# Fitting a minibinder to a Bacteroides HU domain

Let's begin with the surface that the binder covered. On our target, an HU domain-containing protein from Bacteroides, a threonine-rich loop led into a helix where small alanine and glycine residues lay among charged and larger nonpolar ones. Nearby, a strand and its adjoining loop offered hydrophobic side chains and exposed backbone.

The target sequence: MATSMNYSVVARKNPSKKDEPSKYYALAQASGELDFDEMCEAITGRTTCTETDVRAALAGIIYEAKRALKAGRIVRLGDLGSMQMGVSSKGVEKAEDFTASMIKKSRVNFRPGKGLTDITKTMAYTRVLTRSLQTPGTGGSGSEGGGSGSGEGGLEEDPLG

The starting minibinder, 91 residues long: GPLTAEDVQALADFILAFLFGSPESLEEAKEEVRRVTRERMASDPSITLEEFKEMSRQKVASILQIFEPFAPARRIAAAEREFYRFISEVQ

The predicted pose of the binder on its target:
């Protein structure tokens, strides 16, 4: 796929060096999305599967991954990557005082596999204007000639997080 | 076609239980395939049991293409062999 990723340039201050001027950094800019229906159609076109087959397979992956993760197992999906639960907790001074109620949050961590991360070796980039420069005022979009965005103007907008 | 979405889901669940699940998950998936087979035989007199089994084998082979990047080739082949052995015994 001979494409490029859009980025914009945003100003940021180093919180540790507040007496220095801001520096400018790249911020990835999304060029749209591949939604689930489009994904299923694309997979259907590459295989002898029907769309029903594809949906059944993908639903099953989610189901089995959830069961395994709830049991504390690492889910390994080959070249796609792996998933594992992580937790955060408050601290105690003695290990014997720790209880499960001190676990604050659990989260699903995804570690991209080589089948995905190899794309970083051939990335190309295209600069686009920041959203605040593409629209007058604060209500516009920043990605299309006359407007874009979430309505939050500024040089530090992160369109995908 | 003659395989319903429910039939296809049962077949996909067999593959997933074999590749990523537990022995208990695989037994549950086997029972589900038996159940959908019985329902189809009862509800559709135009299809013989052997025709249903052949359609199921072909469908499993197709679905395994989706999983080739997610498991070693030897495991993909083993999943196919296990399904073929299992389905041959279904009544």
């Amino acid at each position: 796929m001979a494409t490029s990723m859009n980025y914009s340039v945003v100003a940021r201050k180093n919180p540790s060096k507040k007496d220095e001027p801001s520096k400018y950094y790249a911020l990835a800019q999304a060029s749209g999305e591949l939604d689930f229906d489009e994904m299923c159609e694309a997979i259907t076109g590459r295989t002898t599967c029907t769309e029903t087959d594809v949906r059944a397979a993908l639903a099953g992956i989610i189901y089995e991954a959830k069961r395994a993760l709830k049991a504390g197992r690492i889910v390994r999906l080959g070249d796609l990557g792996s998933m594992q639960m992580g937790v955060s907790s408050k601290g105690v001074e003695k290990a014997e005082d720790f209880t499960a109620s001190m676990i604050k949050k659990s989260r699903v961590n995804f570690r991209p596999g080589k089948g995905l991360t190899d794309i970083t070796k051939t990335m190309a980039y295209t600069r686009v204007l920041t959203r605040s420069l593409q629209t007058p005022g604060t209500g516009g979009s920043g990605s299309e000639g006359g407007g874009s965005g979430s309505g939050e103007g500024g040089l530090e907008e992160d369109p995908l997080g | 076609g003659p395989l319903t979405a429910e039939d296809v889901q049962a077949l996909a669940d067999f593959i997933l239980a074999f590749l990523f699940g537990s022995p208990e998950s695989l037994e549950e998936a086997k029972e589900e395939v038996r159940r959908v087979t019985r329902e189809r035989m009862a509800s559709d007199p135009s299809i013989t049991l052997e025709e249903f089994k052949e359609m199921s084998r072909q469908k499993v082979a197709s679905i395994l293409q989706i999983f080739e990047p997610f498991a070693p080739a030897r495991r993909i082949a083993a999943a196919e062999r296990e399904f073929y052995r299992f389905i041959s015994e279904v009544q």

All structures, and all judgments of whether binding rose, fell or held, were computed rather than measured. Each candidate carried one substitution in the best design so far, which I'll call the template.

## Helix 3 and the target's loops

The first candidate changed Q to M at position 65, in binder helix 3. The glutamine had rested against target T47 and hydrogen-bonded to both the backbone and side chain of T48. Predicted binding deteriorated, and the template stayed. No reliable bound structure emerged, but methionine probably could not replace the amide's hydrogen bonds.

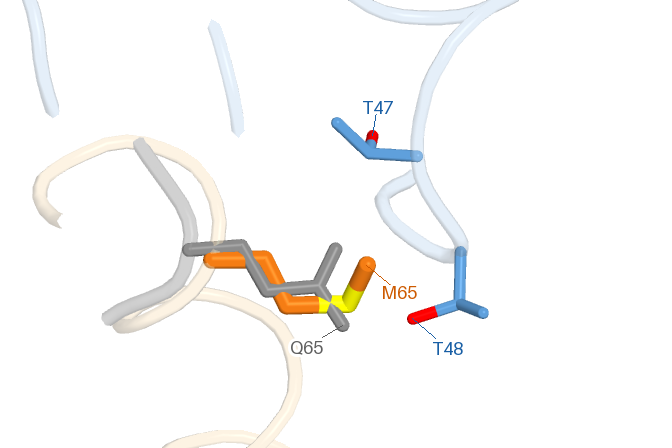
Q to M at binder position 65 beside target T47 and T48, with the old side chain gray, the new one orange and target residues blue. Throughout, dashed lines are the polar contacts of just the one model drawn; a bond that most other predictions lack is treated as absent in the text.

Next came F to L at position 70, also in helix 3, where the ring had touched target L77 and L80. In silico, affinity improved greatly, and this candidate became the template. Leucine kept those contacts and added a backbone-to-backbone hydrogen bond with target G78. The smaller side chain may have let the main chains approach each other.

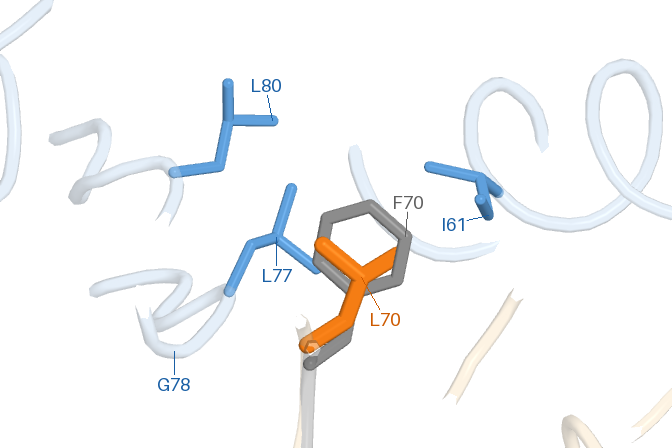
F to L at position 70, with target I61, L77, G78 and L80.

Then Q to Y at position 65 replaced the glutamine that engaged target T47 and T48. The tyrosine form was predicted to perform far worse than the template and was dropped. It could not be placed with confidence; perhaps its rigid ring could not reproduce glutamine's bonding geometry.

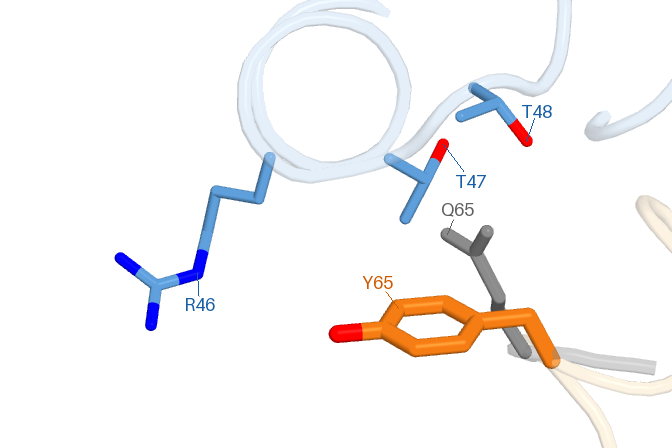
Q to Y at position 65, with target R46, T47 and T48.

One helical turn away, S to W at position 62 replaced a serine that hydrogen-bonded to target T48 and nestled against T48 and C49. Here the substitution sharply lowered predicted binding and was discarded. The binding mode was uncertain, but tryptophan was probably too bulky to sit so close to the loop.

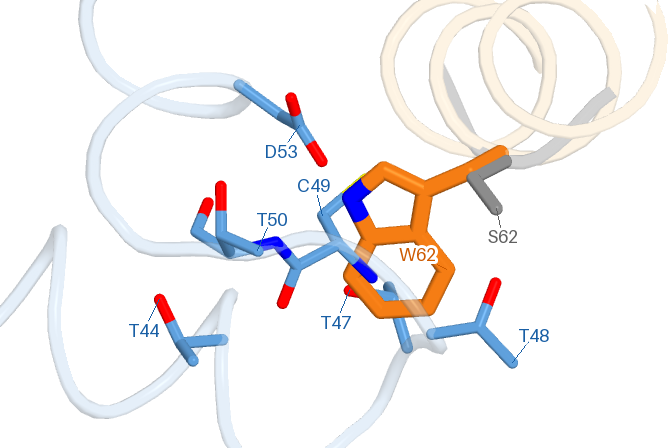
S to W at position 62, overlaid on the template's pose near target T48, C49, T50 and D53.

## Along the target's helix and strand

In binder helix 1, V to R at position 8 replaced a valine lying against target T52 and D53. Modelled binding deteriorated badly, so valine stayed. There was no dependable model of the complex. Although arginine can pair with aspartate, its length may have been hard to accommodate here.

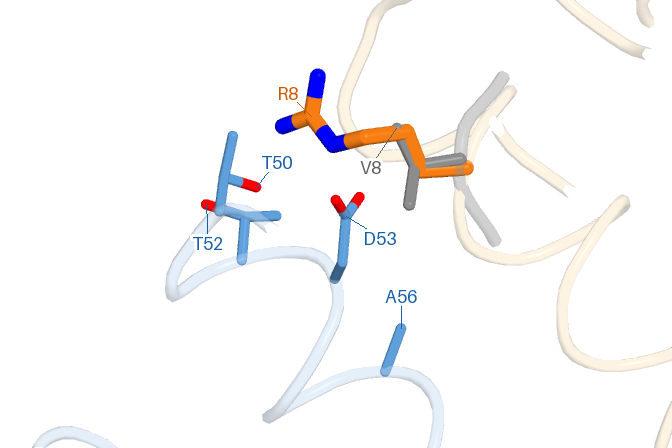
V to R at position 8, with target T50, T52, D53 and A56.

In helix 2, S to A at position 25 removed a hydroxyl that hydrogen-bonded to target R67. Computed affinity was on par with the template, which kept its serine. Alanine made no lasting contact with the target, suggesting that the bond contributed little, as is common where water can compete.

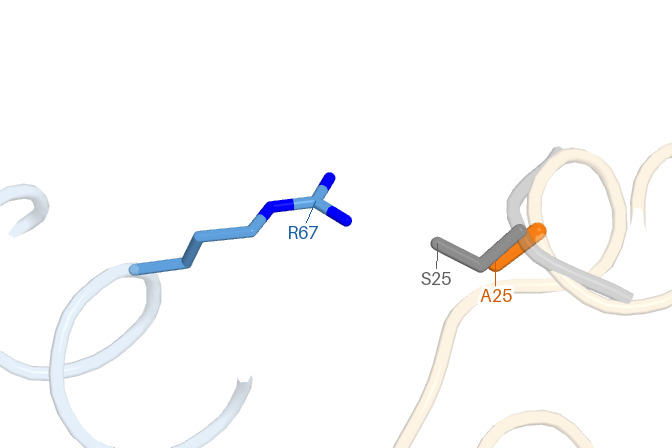
S to A at position 25, with target R67.

With L to G at position 70, we returned to the leucine that touched target L77 and L80 and bonded to the G78 backbone. The glycine form performed far worse in the prediction and was set aside. Its placement was unresolved. Glycine offers no side chain to bury and loosens helices, and either effect could have mattered.

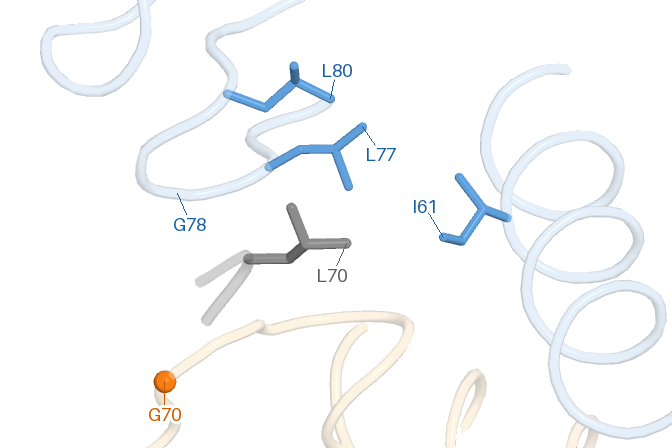
L to G at position 70, overlaid on the template's pose near target I61, L77, G78 and L80.

The substitution I to E at position 63 changed a helix 3 residue that leaned on target D53. This lowered expected binding steeply, and isoleucine remained. No trustworthy pose was obtained, although repulsion between the new carboxylate and D53 was a plausible cause.

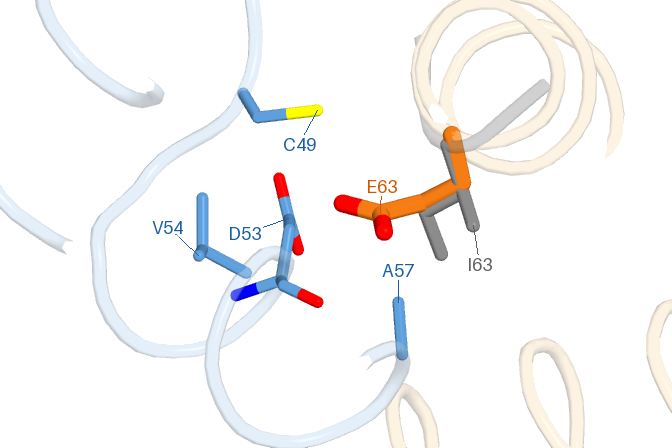
I to E at position 63, overlaid on the template's pose near target C49, D53, V54 and A57.

In the loop after binder helix 1, G to Y at position 21 replaced a glycine that only grazed target E64. Predicted binding improved, and Y21 joined L70 in the template. The tyrosine merely brushed target R73, but binder F20 gained contacts with target E64 and V75 and a backbone hydrogen bond to R73. Meanwhile, binder I66 lost touch with target I43. The benefit may have been indirect, with a less flexible loop seating F20 more fully.

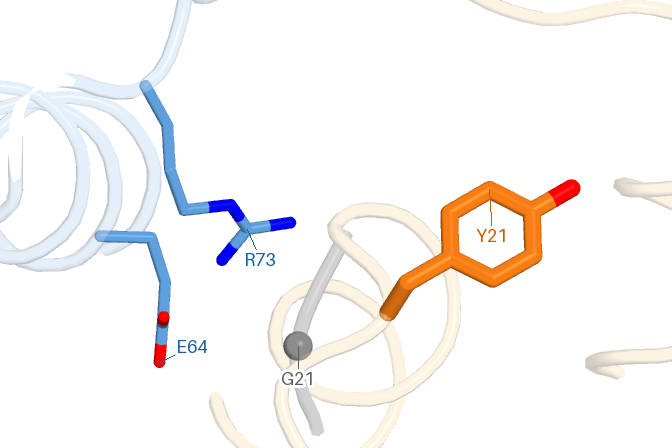
G to Y at position 21, with target E64 and R73.

## The faces of binder helices 1 and 3

Next, Q to N at position 65 shortened the side chain that reached target T47 and T48 by one carbon. In silico, affinity fell far below the template's, and glutamine was retained. No convincing complex was found. Since asparagine kept the amide and methionine roughly kept the length, this site seemed to need both together.

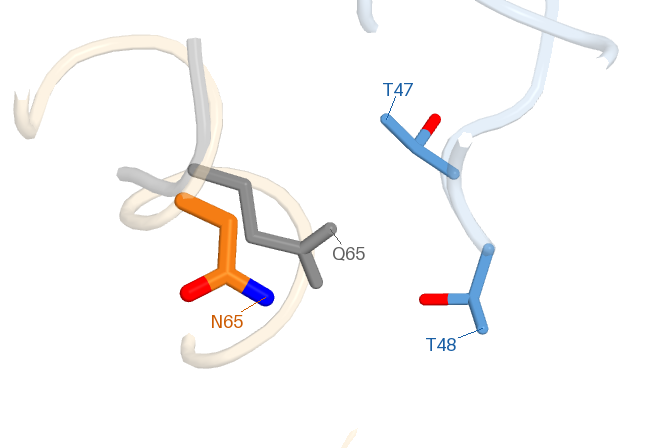
Q to N at position 65, with target T47 and T48.

In helix 1, F to L at position 18 changed a residue with no persistent target contact. The leucine form was predicted to perform on a par with the template and was not adopted. Leucine likewise found no regular partner, which probably explained the result; a new contact between binder P69 and target D79 brought no evident benefit.

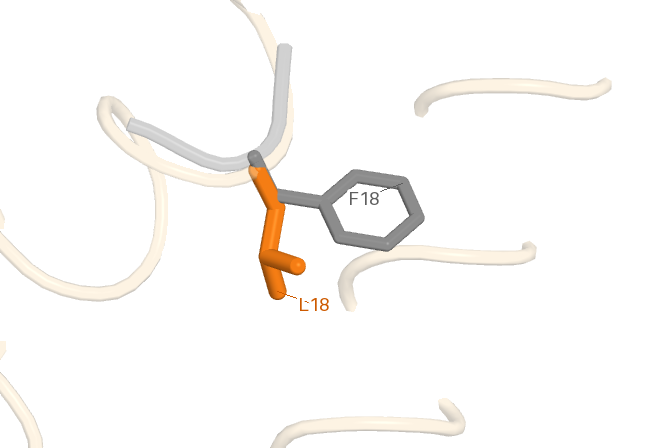
F to L at position 18, with no target residue near enough to be drawn.

Then I to L at position 63 moved the branch point of the side chain beside target D53. Here modelled binding held steady, and the template was unchanged. Leucine still touched D53, while binder I66 regained target I43 and binder E24 lost a salt bridge to target R67. Either nonpolar shape apparently fitted.

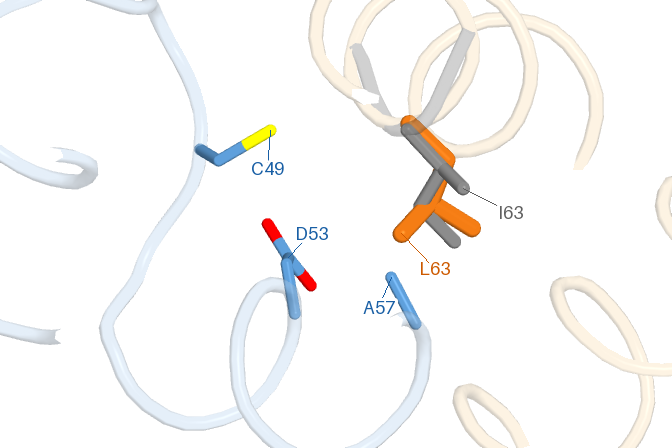
I to L at position 63, with target C49, D53 and A57.

The substitution L to F at position 70 put the ring back where leucine now touched target L77 and bonded to the G78 backbone. Computed binding deteriorated greatly, so leucine stayed. Phenylalanine reached both L77 and L80 but lacked the G78 bond, supporting the idea that a close backbone approach mattered more than extra bulk.

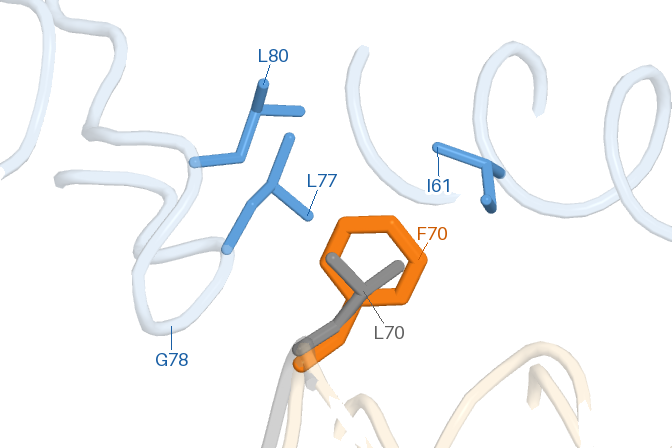
L to F at position 70, with target I61, L77, G78 and L80.

Back in helix 1, L to A at position 16 trimmed a side chain lying over target G60 and I61. Predicted affinity improved over the template, and A16 was carried forward. Alanine touched only G60, while binder L70 now reached target I61 and binder I63 eased away from target D53. Less bulk here may have allowed the binder to settle differently against the target's helix.

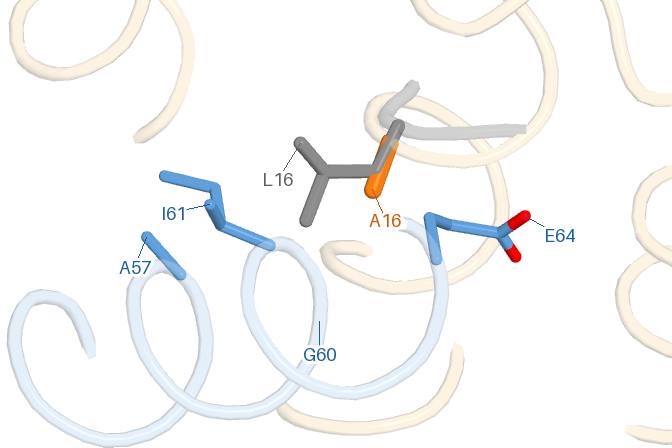
L to A at position 16, with target A57, G60, I61 and E64.

Then came L to P at position 70, where leucine contacted target I61 and L77 and bonded to G78. The proline form was predicted to perform far worse and was left behind. Its bound arrangement remained unclear. Proline lacks a backbone NH and constrains the chain, so it may have disturbed both hydrogen bonding and packing.

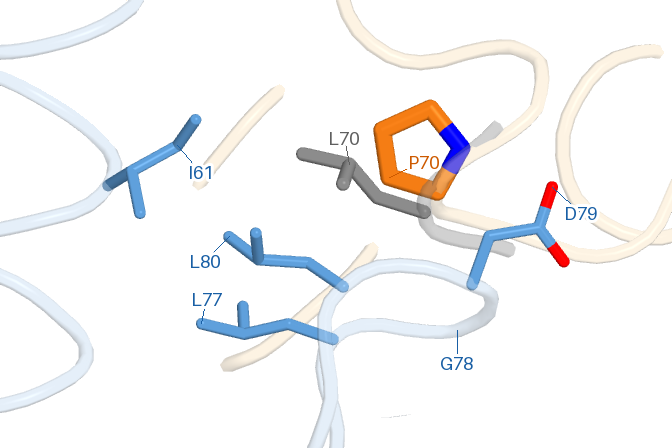
L to P at position 70, overlaid on the template's pose near target I61, L77, G78, D79 and L80.

The substitution I to V at position 63 shortened a residue that by now only skimmed target C49, D53 and A57. This kept expected binding steady, and the template retained isoleucine. Valine rested against D53, while binder I66 lost contact with target V54. Again, the exact shape of the nonpolar group seemed to matter little.

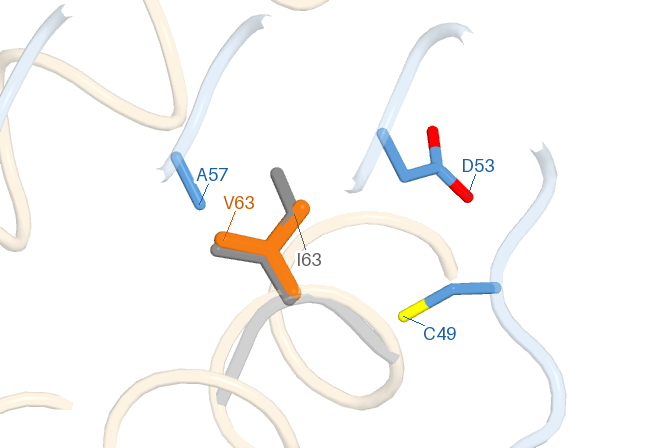
I to V at position 63, with target C49, D53 and A57.

## The interface as a whole

The best design combined F to L at position 70, G to Y at position 21 and L to A at position 16. It was predicted to bind far better than the start, with a confidently modelled interface.

Its sequence: GPLTAEDVQALADFIAAFLFYSPESLEEAKEEVRRVTRERMASDPSITLEEFKEMSRQKVASILQIFEPLAPARRIAAAEREFYRFISEVQ

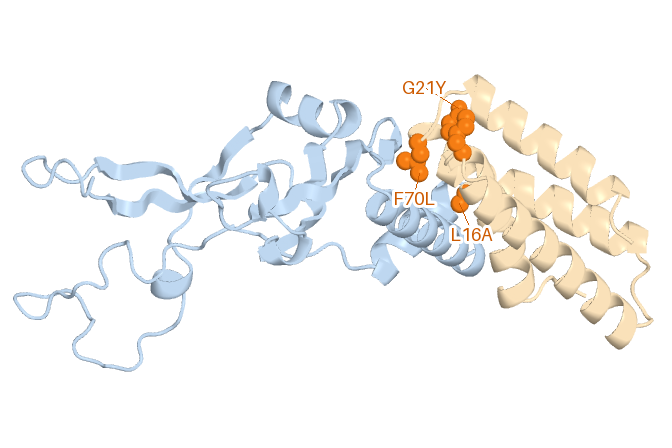
The whole final complex, with the target pale blue, the binder pale orange and side chains that differ from the start as orange spheres.

So what did this target want? At its threonine-rich loop, the predictions favored precise polar contacts: glutamine at binder position 65 over methionine, tyrosine or asparagine, and a small serine at 62 over tryptophan. Beside target I61, L77 and G78, they favored leucine at binder position 70, which combined hydrophobic packing with a backbone hydrogen bond. Phenylalanine, glycine and proline were all strongly disfavored there.

Along the target's helix, the predictions favored compact nonpolar residues, with alanine over leucine at binder position 16 and valine over arginine at 8. Position 63 accepted isoleucine, leucine or valine, while glutamate, near target D53, was the one to avoid. Tyrosine was preferred to glycine at 21, possibly for its effect on binder F20, and the substitutions at 18 and 25 made little difference. Binder F20, I66 and F67 supplied further hydrophobic contacts and K59 formed a salt bridge with target D53, but those positions were never varied, so their preferences remained untested.